# A Minibinder at the Surface of a Bacterial Response Regulator

The target was a two-component system response regulator from *Sphingomonas turrisvirgatae*, possibly a single domain of it.

Target sequence: MLVVEDNELNLKLFCDLLRAHGYETAPVRDGREAVSTARTFAPDLVITDIQLPHISGLDIIGRMKSDGMLKKVPIMAVTAYAGQDDEARVRAAGANAYVTKPISVMRFVEEVQALI

Starting minibinder, 72 residues: SKLSPKEREELAREIANKPAEEQIEFIDKYFKKKKSKNAPLIEYYVKAFKKVKSFDQKFLILQFLLLLYNQQ

The two are predicted to dock like this:
Amino acid sequence: MLVVEDNELNLKLFCDLLRAHGYETAPVRDGREAVSTARTFAPDLVITDIQLPHISGLDIIGRMKSDGMLKKVPIMAVTAYAGQDDEARVRAAGANAYVTKPISVMRFVEEVQALI
Amino acid sequence: SKLSPKEREELAREIANKPAEEQIEFIDKYFKKKKSKNAPLIEYYVKAFKKVKSFDQKFLILQFLLLLYNQQ
Repeated sequence: MLVVEDNELNLKLFCDLLRAHGYETAPVRDGREAVSTARTFAPDLVITDIQLPHISGLDIIGRMKSDGMLKKVPIMAVTAYAGQDDEARVRAAGANAYVTKPISVMRFVEEVQALI
Repeated sequence: SKLSPKEREELAREIANKPAEEQIEFIDKYFKKKKSKNAPLIEYYVKAFKKVKSFDQKFLILQFLLLLYNQQ
């Protein structure tokens, strides 16, 4: 699992949560490194925040889905945006799943399990 | 000592009726008493819960702690 999140505590918690469920994780705090890290780590799933400094998670999704190596990797988006137009925008960028903040841990794990 | 799945669920419901701070302290004590391999991780997040001010972060931490507790 590749996890892109700029908040250090949130990133650690998502990784600890995934490891508690038996998944290996690669944390990425700087979204500008997400594509290069994904190419090296070869994840089975990418989990990315949409609201990131310097680069939008929508741009990360688009870049991964255009990458010949990464385009088949499912992507789960995490966002503060909850409207139907926002979900459509996230899915149009290529996200395979969508989870809104505040995060339900149960919902988060269920969506992960559904994508792999 | 080991609780049955039904007994664990009943105890979790009693905890859920308490303020979040009491839930956190109970979970911390429980894992230390059982000498669980997860006790250091629980201790880290109990301390983090007390330090953070964001409702979203407190809620995320509480849910993770409850998840670990309910898996025992």

The site combined a helical face with neighbouring loops. Target residues L13, F14, L17, P102, I103 and V105 offered nonpolar surface, while N7, N10, K12, D16 and H21 offered polar groups. The binder met them with helices 3 and 4.

All structures and binding effects here came from computation rather than measurement. Each variant was made from, and compared with, the best design so far, called the incumbent.

## 1. I42V

Binder residue I42, in helix 3, had no lasting contact with the target. Shortening it to valine increased predicted affinity, and the variant became the incumbent. V42 made no lasting contact either, so the contacts did not explain the gain.

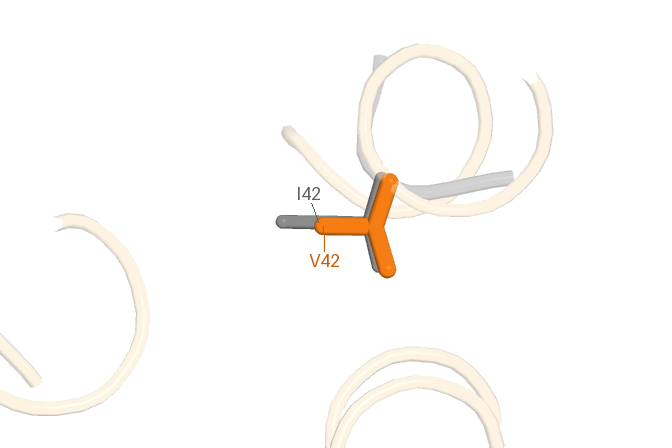
I42V, with the old side chain gray and the new one orange; target residues, blue in close-ups, are too distant to appear here. The close-ups each come from a single predicted structure, whose polar contacts are dashed; the text goes by what most predictions agree on, which may be fewer bonds.

## 2. A48I + Q63K

In binder helix 3, A48 rested on target L9. In helix 4, Q63 hydrogen-bonded to the backbone of target I103 and V105 and lay against V105. The variant scored far below the incumbent, and no reliable bound arrangement emerged. A glutamine amide both donates and accepts hydrogen bonds, whereas lysine only donates, so the backbone pairing may have failed. Crowding by I48 was also possible.

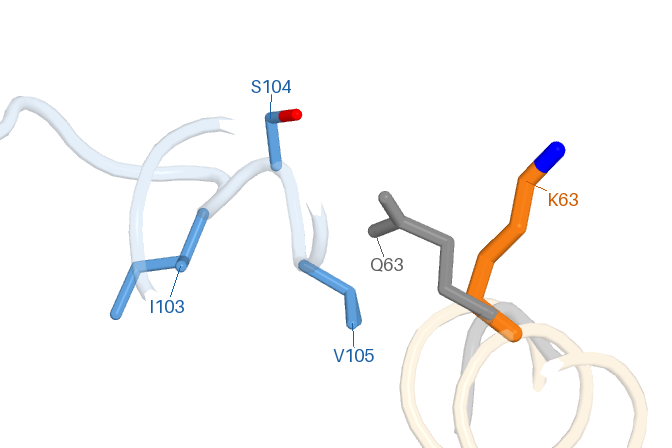
Q63K beside target I103, S104 and V105.

## 3. Y45R

Y45, in binder helix 3, covered target L9, K12, L13 and D16, with hydrogen bonds to D16 and the L13 backbone. Arginine was predicted to be harmful. It formed a salt bridge with D16 and still touched L13, but left L9 and K12, and several contacts shifted elsewhere. The charge pair apparently could not repay the loss of the ring's broad packing.

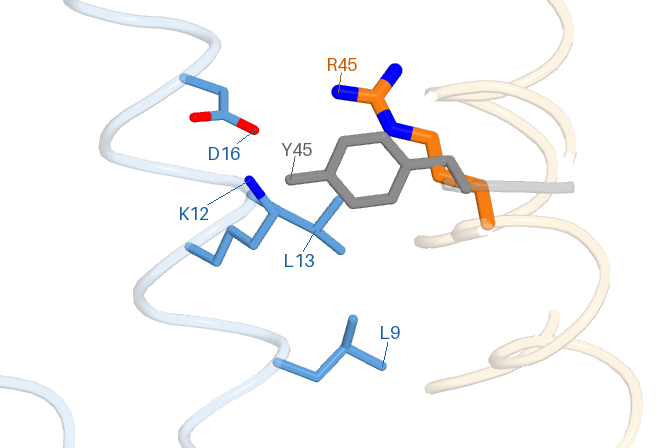
Y45R among target L9, K12, L13 and D16.

## 4. Y45V + A48D

This variant replaced the same tyrosine, spanning target L9, K12, L13 and D16, along with binder A48, which touched L9. Predicted affinity decreased sharply. V45 only grazed L13, while D48 stayed on L9 and formed a salt bridge with K12. Again a new ion pair accompanied a loss. Valine was probably too small to replace the ring, and a carboxylate beside leucine may have added a cost.

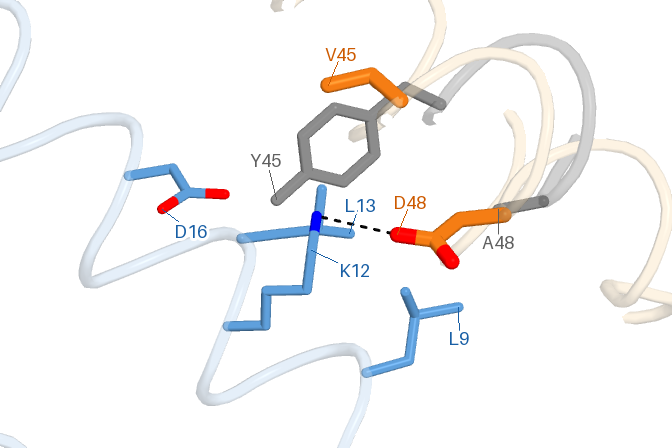
Y45V + A48D facing target L9, K12, L13 and D16.

## 5. F59V + L67M

In binder helix 4, F59 lay on target P102 and L67 on target H21. The pair was predicted to be harmless, but brought no gain and was not kept. V59 lost steady contact, whereas M67 reached target L17 and V105 as well as H21. Either the two effects cancelled or neither mattered much.

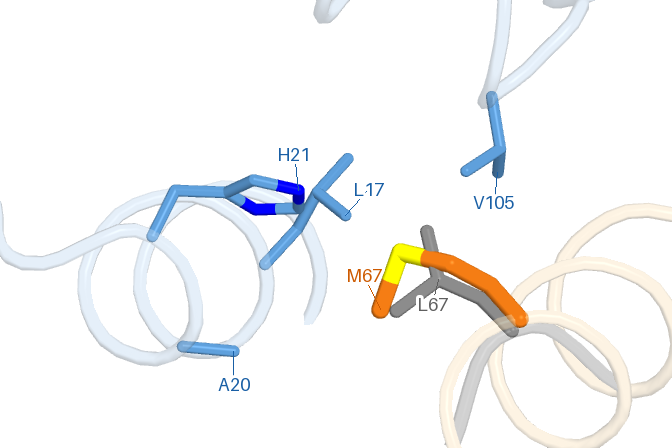
L67M near target L17, A20, H21 and V105.

## 6. F59V + L60H

Binder F59, on target P102, was now changed together with its neighbour L60, which sat against target L13, F14 and I103. The variant scored far below the incumbent. V59 still touched P102, and H60 kept leucine's partners while adding target K101, P102 and a hydrogen bond to the I103 backbone. Binder Y45 and A48 lost target L9. Since F59V had been tolerated in variant 5, the likelier cause was burial of a polar imidazole among hydrocarbon groups, a cost that extra contacts need not offset.

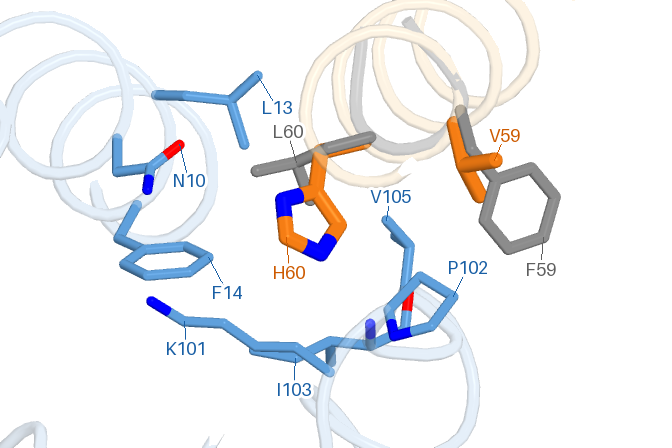
F59V + L60H with target N10, L13, F14, K101, P102, I103 and V105.

## 7. Y44E + Q63W

Binder Y44, in helix 3, leaned on target K12, while Q63 held the backbone of target I103 and V105. These mutations were predicted to be very harmful, and the binder could not be placed with confidence. Tryptophan is bulky and cannot reproduce an amide's hydrogen bonding, which suggested the same difficulty as in variant 2, although losing the Y44 ring may have contributed.

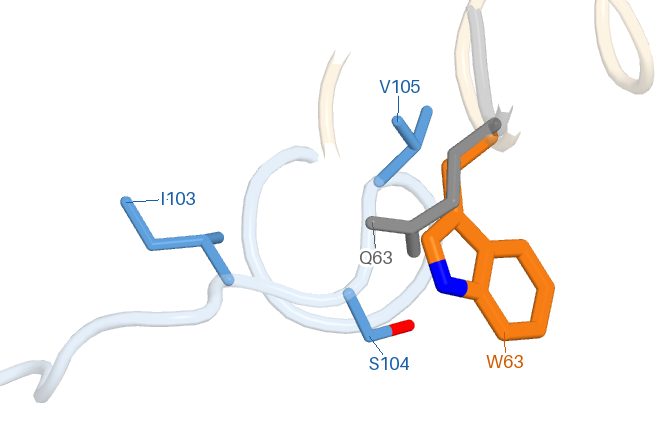
Q63W beside target I103, S104 and V105.

## 8. A48V + Q57R

Binder A48 touched target L9, and Q57, in helix 4, hydrogen-bonded to target N7 and N10. Predicted affinity decreased. Both new side chains lay against L9, the bonds to the asparagines disappeared, and binder D56 and F59 left target P102, though a few contacts formed elsewhere. The larger residues may have nudged the binder out of position; neither was tested alone.

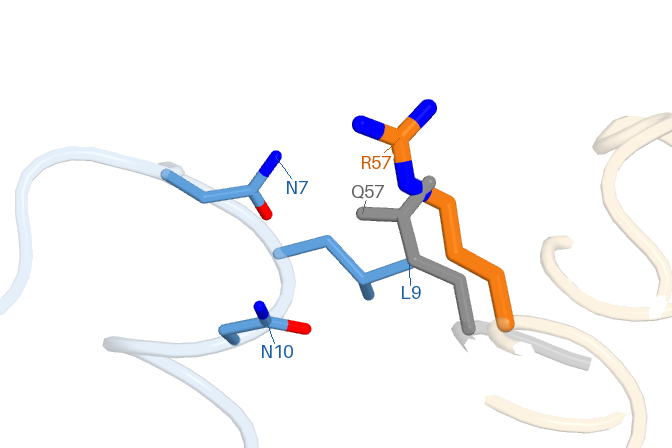
Q57R near target N7, L9 and N10.

## 9. Q57F + Q63V

Two binder glutamines became hydrophobic: Q57, the partner of target N7 and N10, and Q63, the partner of the target backbone at I103 and V105. The result scored far below the incumbent and gave no trustworthy model of the complex. Neither new side chain could supply those hydrogen bonds, a plausible cause, but their separate shares remained unknown.

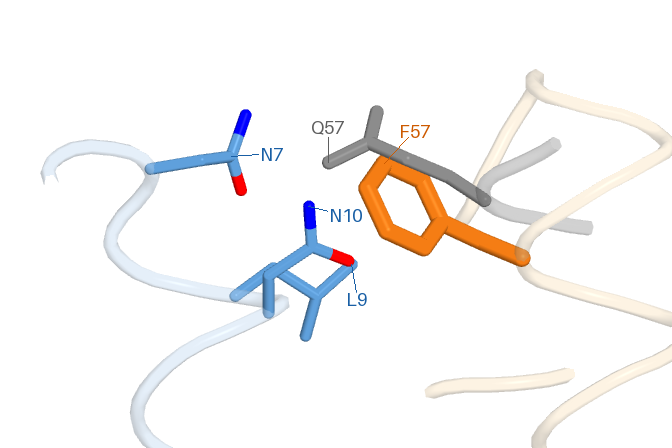
Q57F near target N7, L9 and N10.

## 10. E21K + Q71R

E21, in binder helix 2, had no persistent target contact, and Q71, at the end of helix 4, only brushed target H21. The variant scored above the incumbent, and both mutations were carried forward. K21 remained out of contact, and R71 still only brushed the histidine. Elsewhere, binder P5, E9 and F55 gained contacts with target M106, S104 and P102, respectively, while binder Q57 lost target N7 and L67 lost H21. Added positive charge may have helped, but the contacts gave no clear explanation, since the same gains had appeared in variant 3.

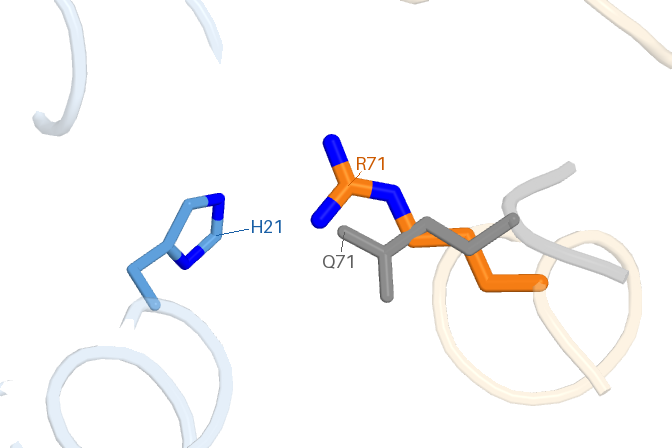
Q71R beside target H21.

## 11. L60F + L66F

In binder helix 4, L60 sat against target L13, F14 and I103, whereas L66 had no regular partner on the target. Predicted affinity was essentially unchanged, and the incumbent stayed. F60 extended its reach to target L17 and V105, and F66 remained out of contact. Binder Y45 lost its hydrogen bond to the L13 backbone. Any benefit from the wider packing may have been offset by such adjustments or by F66.

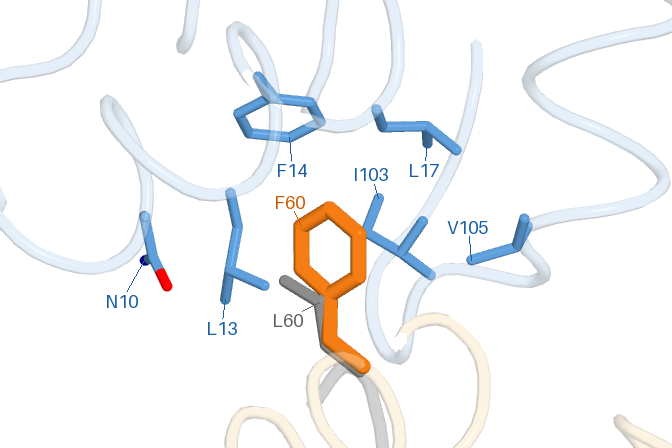
L60F among target N10, L13, F14, L17, I103 and V105.

## 12. V42I + L60F

Binder L60, on target L13, F14 and I103, was again changed to phenylalanine, this time with the noncontacting V42 returned to isoleucine. Predicted affinity increased, making this the new incumbent. F60 again added target L17 and V105, binder F64 reached target A20, and I42 stayed off the interface. Fuller occupation of the nonpolar patch was the likely reason, particularly as valine had earlier been preferred at position 42. Still, L60F was never tested alone, and its outcome varied with its companion.

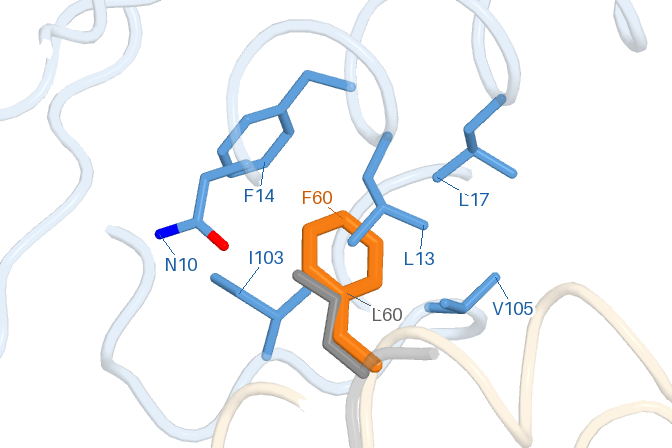
L60F surrounded by target N10, L13, F14, L17, I103 and V105.

## 13. Q57L

Binder Q57 hydrogen-bonded to target N7 and N10. Leucine was predicted to be harmless, though it was not adopted. It gave up both bonds and settled against target L9. Those bonds therefore seemed replaceable by nonpolar packing, and their loss alone was unlikely to explain variants 8 and 9.

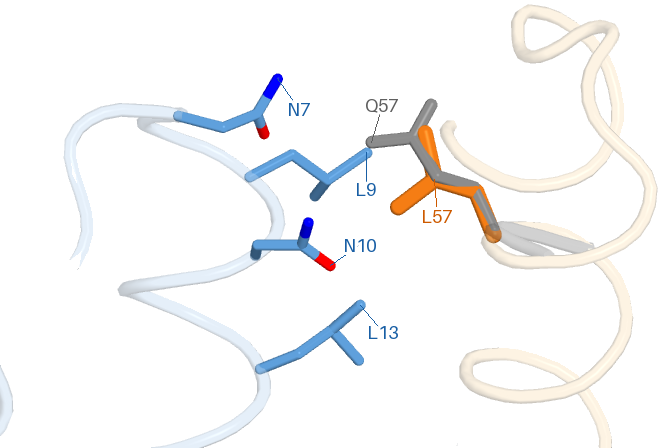
Q57L near target N7, L9, N10 and L13.

## 14. F64I

F64, in binder helix 4, spread across target L13, D16, L17 and A20. The isoleucine variant scored about level with the incumbent, which was retained. I64 kept only L13 and L17, and binder F60 lost its contact with L17. Covering the two leucines may have been the main job of position 64, and an aliphatic side chain could do that.

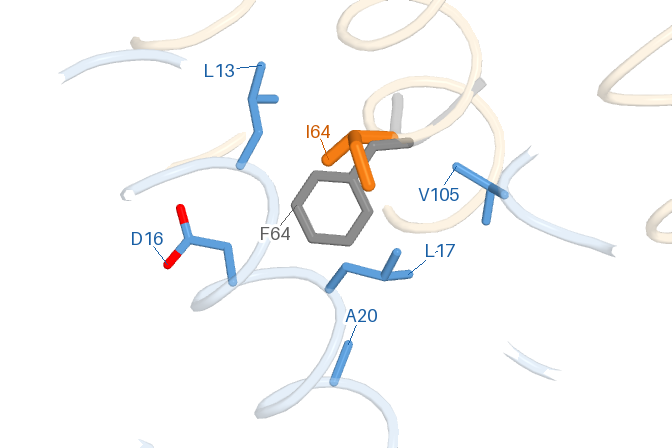
F64I with target L13, D16, L17, A20 and V105.

## 15. L41Y + Y45Q

In binder helix 3, L41 touched target D16, while Y45 lay over target K12, L13 and D16 and hydrogen-bonded to D16. Predicted affinity decreased greatly. Y41 stayed against D16, but Q45 retained only L13. A tyrosine one turn away apparently could not stand in for Y45, consistent with the earlier losses at that position, although L41Y could have carried its own penalty.

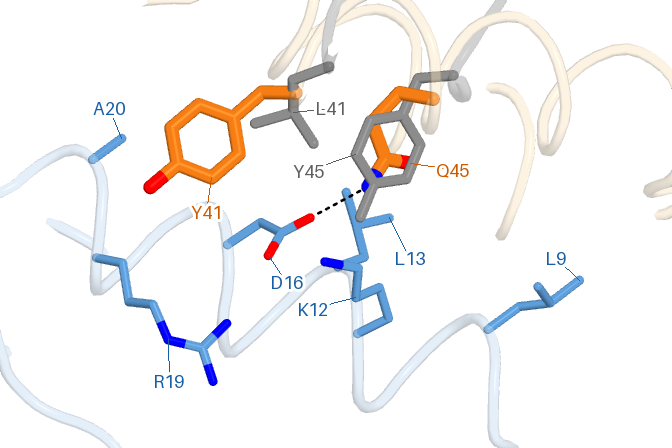
L41Y + Y45Q facing target L9, K12, L13, D16, R19 and A20.

## 16. A48L + I61M

Binder A48 by now only skimmed target L9, and I61, in helix 4, rested on target L13. The mutations were predicted to be harmless together and were not kept. L48 made fuller contact with L9 and M61 stayed on L13, while binder Y45 lost target K12 and F64 lost L13. Packing seemed to have been merely redistributed. The result also argued against bulk at position 48 as a sufficient explanation for earlier losses.

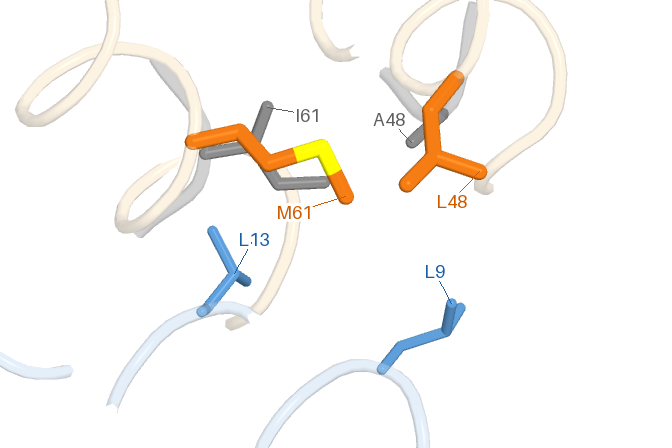
A48L + I61M beside target L9 and L13.

## 17. Y44Q + Q63L

Binder Y44 lay against target K12, and Q63 bonded to the backbone of target I103 and V105. The variant scored below the incumbent. Q44 hydrogen-bonded to K12, while L63 touched target S104 and V105 without the backbone bonds. Binder E9 picked up bonds to the backbone of target V105 and M106, perhaps softening the loss. The missing amide at position 63 was again a plausible cause, though not an isolated one.

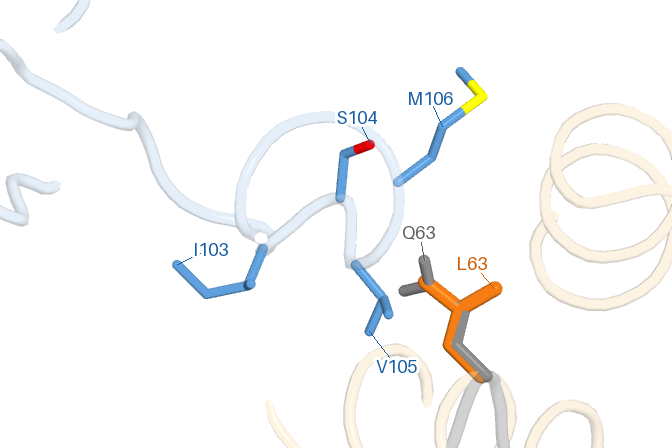
Q63L beside target I103, S104, V105 and M106.

## 18. K6D + Q57N

K6, in binder helix 1, made marginal contact with target M106, and Q57 hydrogen-bonded to target N7 and N10. Predicted affinity hardly moved, and the incumbent stood. D6 rested on M106, while the shorter N57 only grazed target L9 and N10. As in variant 13, the hydrogen bonds from position 57 appeared dispensable.

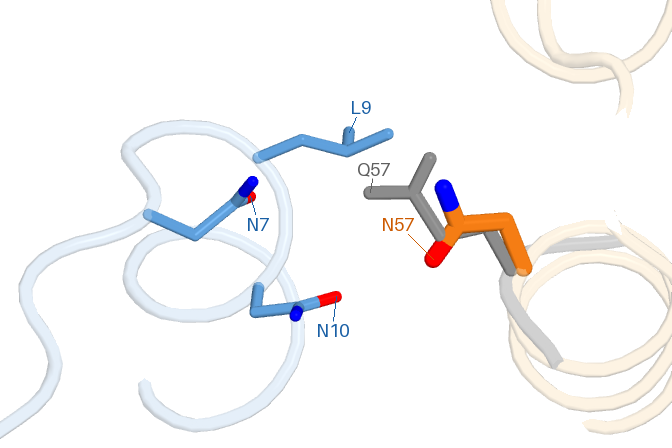
Q57N near target N7, L9 and N10.

## The final design and what the predictions favored

The best design was variant 12: SKLSPKEREELAREIANKPAKEQIEFIDKYFKKKKSKNAPLIEYYVKAFKKVKSFDQKFFILQFLLLLYNRQ

It carried E21K + L60F + Q71R, position 42 having returned to isoleucine. It scored far above the starting design, and its interface was predicted with confidence. In that model, binder R71 hydrogen-bonded to target H21 and the backbone of target A20.

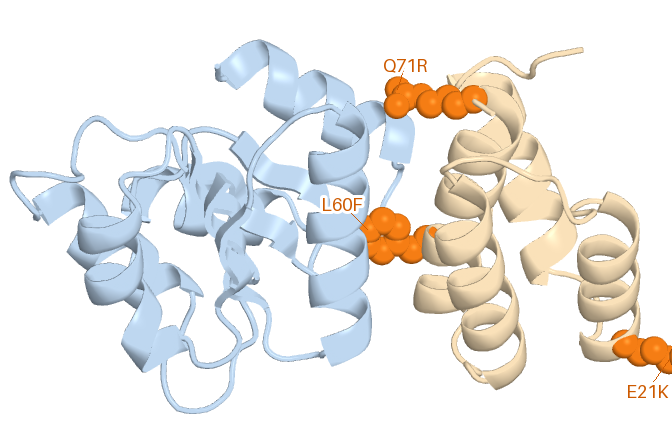
The final complex, with the target pale blue, the binder pale orange and the side chains that differ from the start as orange spheres.

The predictions favored a hydrophobic centre on binder helix 4. At position 60, leucine served and phenylalanine featured in the best design, covering target L13, F14, L17, I103 and V105. Position 64 accepted phenylalanine or isoleucine against target L13 and L17. Beside this centre, the predictions favored tyrosine at binder position 45, combining ring packing with a hydrogen bond to target D16, and glutamine at 63, pairing with the target backbone at I103 and V105. Every variant that replaced either scored lower, although Q63 was only ever changed alongside another residue.

The periphery allowed more freedom. Binder position 57 tolerated leucine or asparagine, positions 48, 59, 61 and 67 tolerated some paired nonpolar exchanges, and basic residues at 21 and 71 were predicted to be helpful together. The predictions argued against putting histidine in the nonpolar centre, trading the Y45 ring for a salt bridge or a smaller side chain, and removing the Q63 amide from the target's backbone.